Tuning a minibinder against a Reinekea 3D domain protein

The target is a 3D domain-containing protein from Reinekea, possibly one domain of it: MNIRLINIIAFMLVATQSCASNAQLNSACSTNWKITGYYTPVESEYNGKNATITVTGIGTLSFNQSFLKDVKMEGWGKTRHDWYLGYYGQRWHKSNKPLNALGQALVIGTAATDHKYIGSGQQFYVNSSAELLQKQVFKAGDVGQKIRKKHVDIYTGEGSLAKIQTWELTGEGTICLI

The starting design is a 77-residue minibinder: RRRFPFLSEERFEYIALGAGSRNASGFFDDDDDFDDVEDFLDMILDMLLADLGLDDDDDFDKEDLLEEFRRYRREHQ

Folding the sequences together gives this model.
Amino acid sequence: MNIRLINIIAFMLVATQSCASNAQLNSACSTNWKITGYYTPVESEYNGKNATITVTGIGTLSFNQSFLKDVKMEGWGKTRHDWYLGYYGQRWHKSNKPLNALGQALVIGTAATDHKYIGSGQQFYVNSSAELLQKQVFKAGDVGQKIRKKHVDIYTGEGSLAKIQTWELTGEGTICLI
Amino acid sequence: RRRFPFLSEERFEYIALGAGSRNASGFFDDDDDFDDVEDFLDMILDMLLADLGLDDDDDFDKEDLLEEFRRYRREHQ
């Protein structure tokens, strides 16, 4: 259920609410960004039919059919066994964590970006009407094949509330680099 | 001698074969996709090398690693 707030930088920019030194904010900010979200499905929240698959290194297992579809779409999903299922190389795989494109753990505060626009590891915040995004610092810690140019994809965490949050944050906004 | 000591075989396979449609949040029409997987792999490798502090290493040849990923994909598609 909970939106996770990650206070990675306790001392970022104490001095700068300075009203707004508009010149500073304008030089660090750009408009007309597409904002989307992605999340980790949690199988225990699904109902309906199961399907059988083979998981590399484990064997044949059964999972909710709709969950399997969502895993392919979102990358990783938390199974009824409390480990994570992913699909790549035309095979199903187990992980102890949901993973970014480099095989590192996905955590709240992660965003997928086009590194020509927001470089790897760059921190930023999003000005938009979405309440979820306000006063949050994000880090460009992932990439996606469809995430190009002025597009950021925000990781919202695990489960159905995280899924709803991907819809609530979707829209347009302004990105300000930190 | 195809191993890179900073990548386990498992991580190498994940990066090589995971490149593709992992972020399918297609609520908006988006014409700006990467045209092919090779351009996307190049960006992933830039991210990897920056993360490891190898992006300015004159002794490291990114193109060798990229070609190994390409070869692995061709052999395992």

The site is mostly loops, including the target's Leu99 to Gln104 and Gly141 to Arg148, along with Trp76 and the strand residue Tyr88. The binder meets it with its first two helices, which a loop connects. Every structure and binding effect here is computed, and none has been measured.

The first mutant combines Y14R in helix 1 with D33E in helix 2. Computed binding goes down sharply, and no reliable complex emerges. Binder Tyr14 lies against the target's Trp76, Tyr88, Leu99, Ala101, Leu102 and Gly103, hydrogen bonding to Trp76 and the Asn100 backbone. Binder Asp33 only grazes the target's Gln145, so the likelier cause is a flexible, charged arginine replacing the ring in a largely nonpolar pocket.

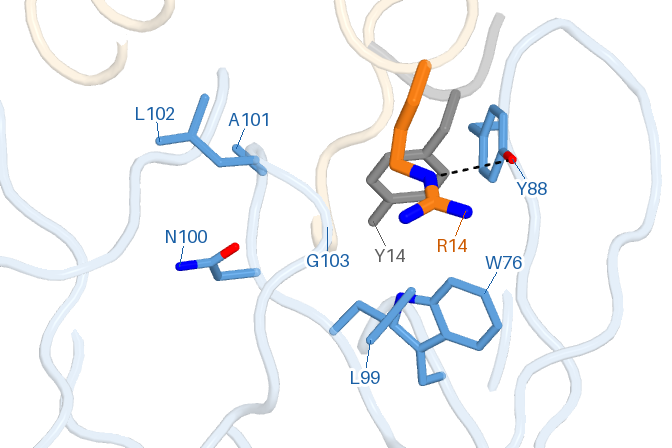
Y14R near the target's Trp76, Tyr88 and Leu102, with the old side chain gray, the new one orange and target residues blue. Here and below, any dashes link polar atoms that lie close in one sampled model; only those that persist from model to model count as bonds in the text.

With I15G in helix 1 and D30T in the loop, computed binding falls steeply and the pose becomes uncertain. Binder Ile15 rests on the target's Leu102, while binder Asp30 hardly reaches the target's Lys146. Glycine removes a hydrophobic contact and tends to loosen helices, which may explain the loss.

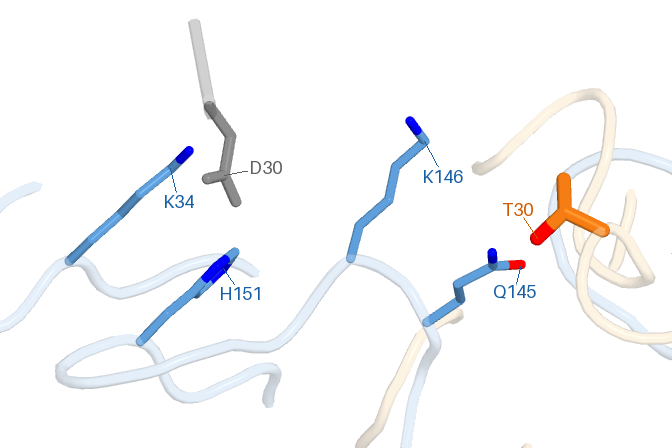
D30T laid onto the earlier pose, near the target's Gln145 and Lys146.

R11P in helix 1 and M47E in helix 2 bring a large drop in computed binding, with no dependable pose. Binder Arg11 hydrogen bonds to the backbone of the target's Leu102, and binder Met47 lies across the target's Leu102, His115 and Gly141 to Val143. Either replacement could be responsible: proline loses that bond and strains a helix, while glutamate puts a negative charge beside the target's Asp142.

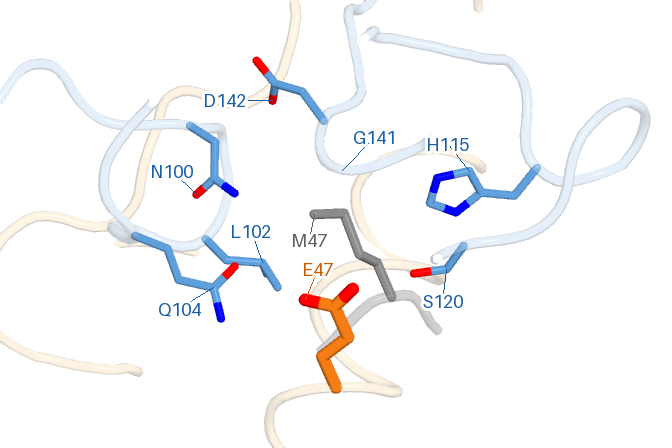
M47E laid onto the earlier pose, near the target's Leu102, His115 and Asp142.

The next mutant pairs L17I in helix 1 with R22K in the loop, and computed binding goes down. Binder residue 17 trades the target's Gly89 for Tyr88, and the lysine settles against the target's Met73 and Glu74, which the arginine only brushed. Binder Met47 also shifts, leaving the target's Val143 for Ala101 and Ser120. These exchanges offer no clear cause.

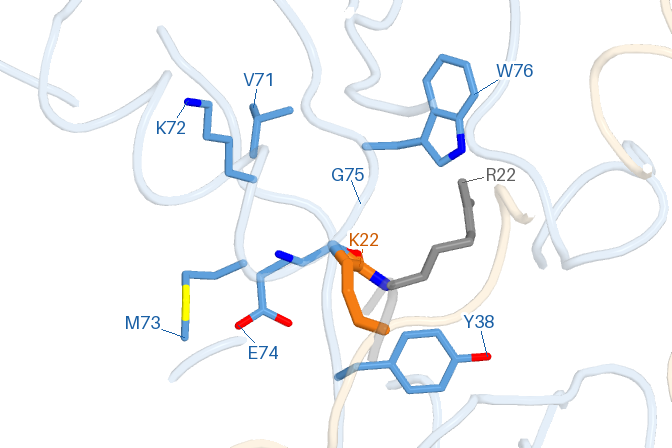
R22K near the target's Met73, Glu74 and Gly75.

I15L with the loop replacement G20Y lowers computed binding. Leucine keeps the contact with the target's Leu102, tyrosine skims the target's Gln145 as glycine did, and binder Glu13 gains a salt bridge to the target's Arg91. The contacts do not explain the decline, though the loop may miss glycine's flexibility.

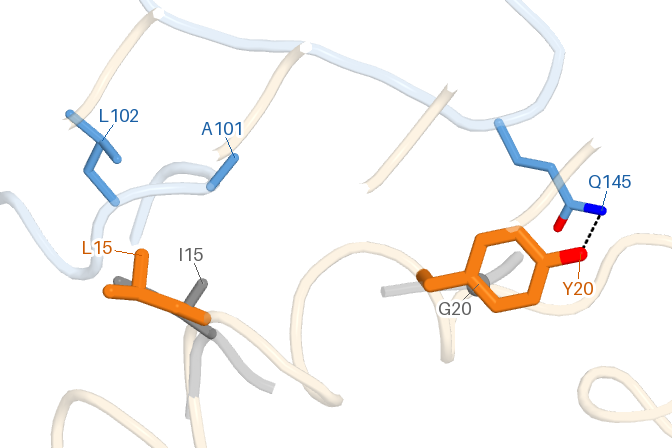
G20Y and I15L with the target's Ala101, Leu102 and Gln145.

For F27Q in the loop and I44V in helix 2, computed binding goes up. Binder Phe27 has no lasting target contact, and glutamine just reaches the target's Lys146. Valine, like isoleucine, lightly touches the target's Ala101, Leu102 and Val143. A more polar loop or a smaller side chain at 44 might help, but the contacts cannot say which. Both carry forward in the best design so far.

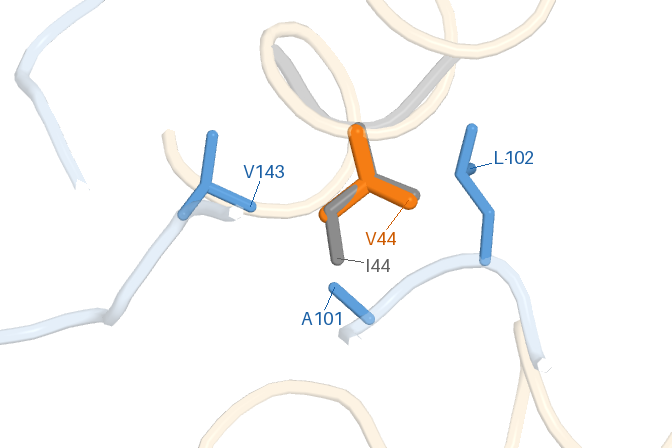
I44V beside the target's Ala101, Leu102 and Val143.

R22E and the helix 2 replacement F40L send computed binding down. In the best design so far, binder Arg22 lies against the target's Tyr38, Glu74 and Gly75 and forms a salt bridge with Asp153. Glutamate gives all this up, and binder Asn23 loses its backbone hydrogen bond to the target's Met73. Leucine at 40 still covers the target's Val143 to Gln145, so reversing the charge at an acidic patch looks the stronger explanation.

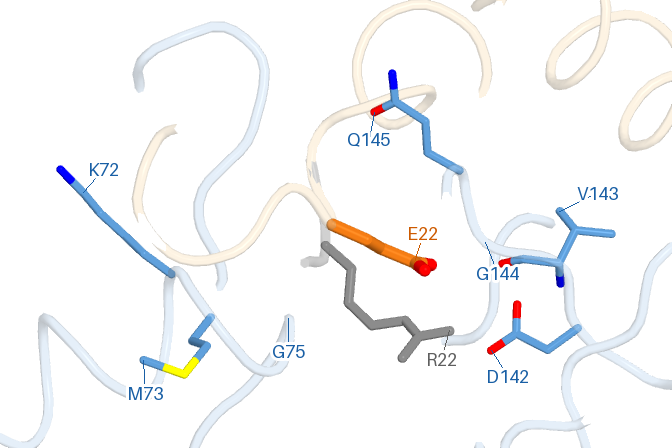
R22E near the target's Met73, Gly75 and Asp142.

Computed binding also declines with L17A and the loop replacement A24V. Binder Leu17 sits on the target's Gly89, whereas alanine touches Tyr88 and makes a backbone hydrogen bond to Gly89. Residue 24 only skims the target's Met73 either way. The new bond may not repay the loss of leucine's nonpolar surface.

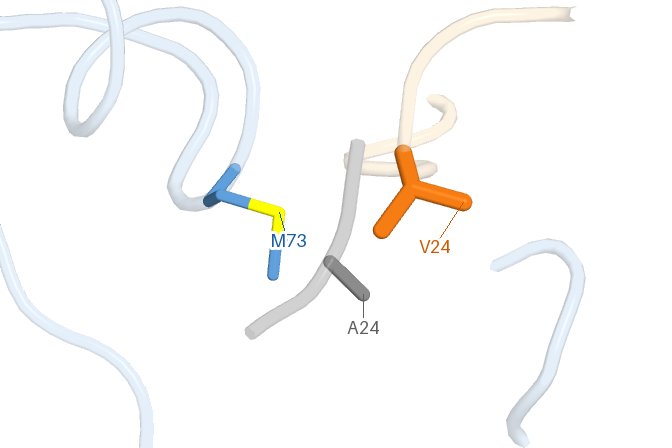
A24V near the target's Met73, with the old binder laid onto the new pose.

Two loop replacements, G18N and N23E, leave computed binding about level. Asparagine at 18 fits more closely against the target's Tyr88, and residue 23 moves its backbone hydrogen bond from the target's Met73 to Lys72. Binder Arg22 loses the target's Tyr38. Gains and losses seem to cancel, and neither replacement is kept.

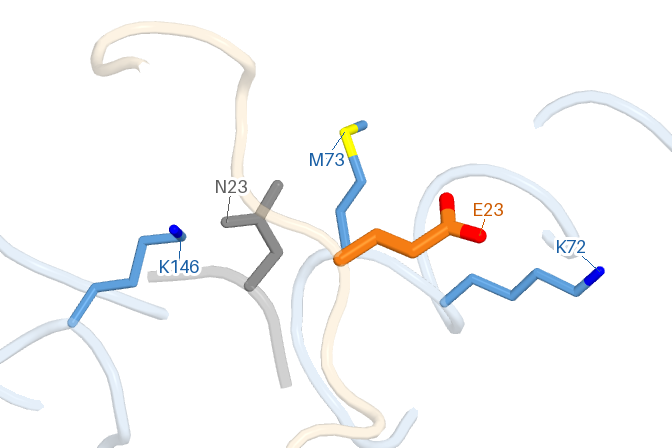
N23E near the target's Lys72 and Met73.

Y14H, together with S25T in the loop, takes computed binding down. Histidine keeps the target's Leu99, Leu102 and Gly103 and hydrogen bonds to the backbone at Asn100 and Gly103, but loses Trp76, Tyr88 and Ala101. Threonine only grazes the target's Thr36. The smaller ring probably cannot span the pocket as tyrosine does.

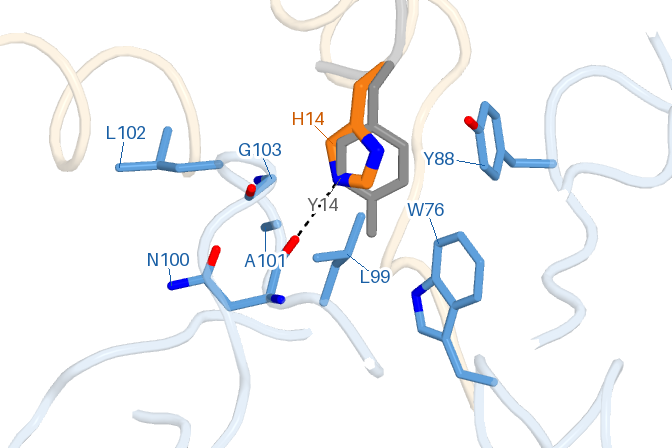
Y14H among the target's Trp76, Tyr88 and Leu99 to Gly103.

Under F28E in the loop and L48I in helix 2, computed binding drops a long way. Binder residue 28 loses a faint contact with the target's Lys146, residue 48 stays on the target's Leu102, and binder Asn23 loses its bond to the target's Met73. These modest shifts do not account for so large a fall, which may involve the binder's own fold.

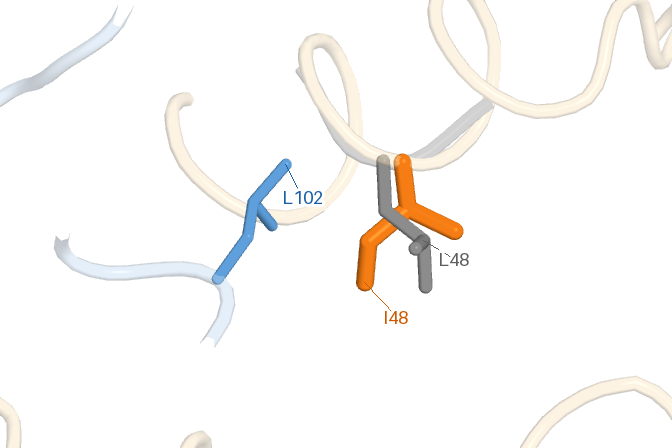
L48I beside the target's Leu102.

R22K by itself lowers computed binding. Lysine keeps the target's Tyr38 and forms a salt bridge with Asp142, but loses Glu74, Gly75 and Asp153. The bond from binder Asn23 to the target's Met73 also goes. Positive charge alone seems insufficient, perhaps because arginine's broad, flat tip can pack and hydrogen bond at once.

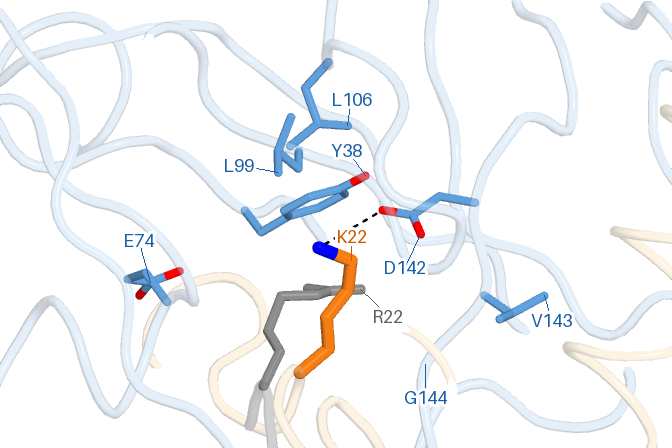
R22K near the target's Tyr38, Glu74 and Asp142.

The single loop replacement A19G raises computed binding. Binder Ala19 has no stable target contact, and glycine merely brushes the target's Tyr88, Asn100 and Ala101. The larger changes are nearby: binder Leu17 adds the target's Tyr88 and a backbone hydrogen bond to Gly89, and binder Arg22 adds a salt bridge to the target's Asp142, though a few packing contacts disappear. Glycine plausibly lets the loop bend so that its neighbors seat better. This becomes the best design so far.

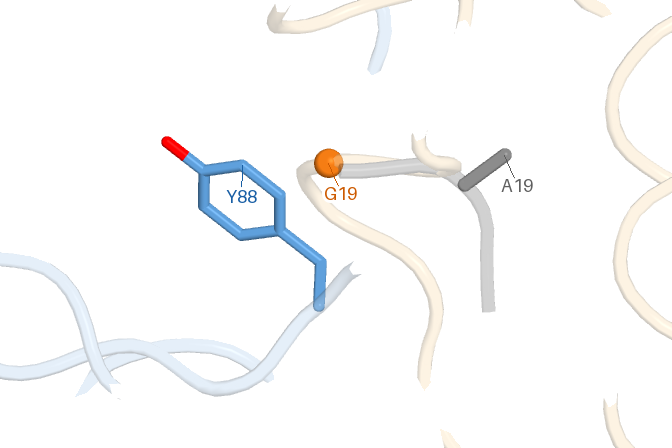
A19G near the target's Tyr88, with the old binder laid onto the new pose.

With S21A in the loop and D42L in helix 2, computed binding goes up. Residue 21 still only grazes the target's Lys72 and Gly75, and residue 42 makes no lasting target contact. Elsewhere, binder Asp39 gains a hydrogen bond to the target's Gln145, and binder Met47 exchanges the target's Ala101 for Gly141. The benefit may be indirect, as leucine suits a helix better than aspartate and eases the crowding of negative charge. Both replacements are kept.

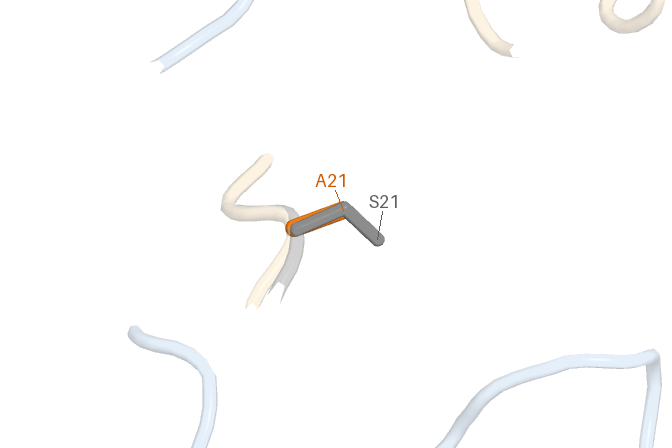
S21A, with no target residue close enough to be drawn.

R11H and V44F cut computed binding heavily, leaving no trustworthy pose. Histidine may be too short to make binder Arg11's bond to the target's Leu102 backbone. Binder Val44 now sits against the target's Ala101, where phenylalanine may not fit. Their effects cannot be separated.

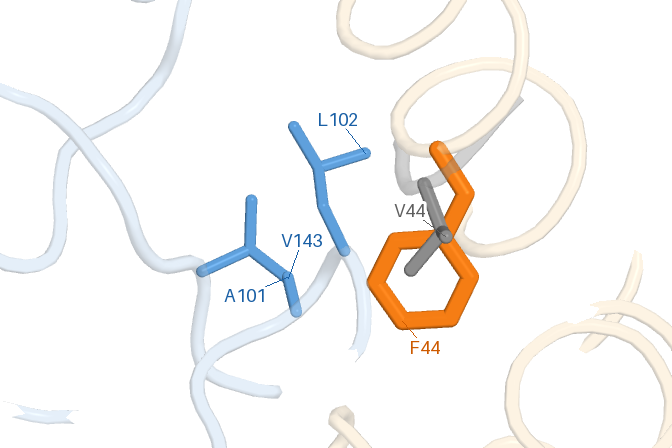
V44F beside the target's Ala101, Leu102 and Val143.

The best design overall carries A19G, S21A, F27Q, D42L and I44V, with a confidently modelled interface and computed binding far above the start: RRRFPFLSEERFEYIALGGGARNASGQFDDDDDFDDVEDFLLMVLDMLLADLGLDDDDDFDKEDLLEEFRRYRREHQ

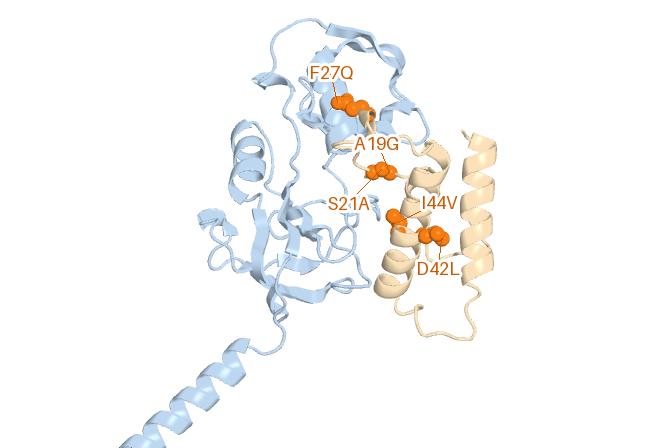
The final complex, with the target pale blue, the binder pale orange and side chains that differ from the start as orange spheres.

The predictions favor a binder with tyrosine at 14, filling the pocket between the target's Trp76, Tyr88 and Leu102, and arginine at 22, reaching the target's Asp142 and Asp153. Binder Arg11 bonds to the target's Leu102 backbone, and binder Leu17 covers the target's Tyr88 and Gly89. On helix 2, they favor a nonpolar face of Phe40, Met43, a compact Val44, Met47 and Leu48 over the target's Ala101, Leu102 and Val143 to Gln145, with binder Asp39 meeting the target's Gln145 and Arg148 at the edge. In the loop, they prefer glycine to alanine at 19.

The predictions argue against lysine at 22 and, less directly because these came in pairs, against arginine or histidine at 14, acids at 22, 28 or 47, bulk at 44, and proline at 11 or glycine at 15 in the first helix.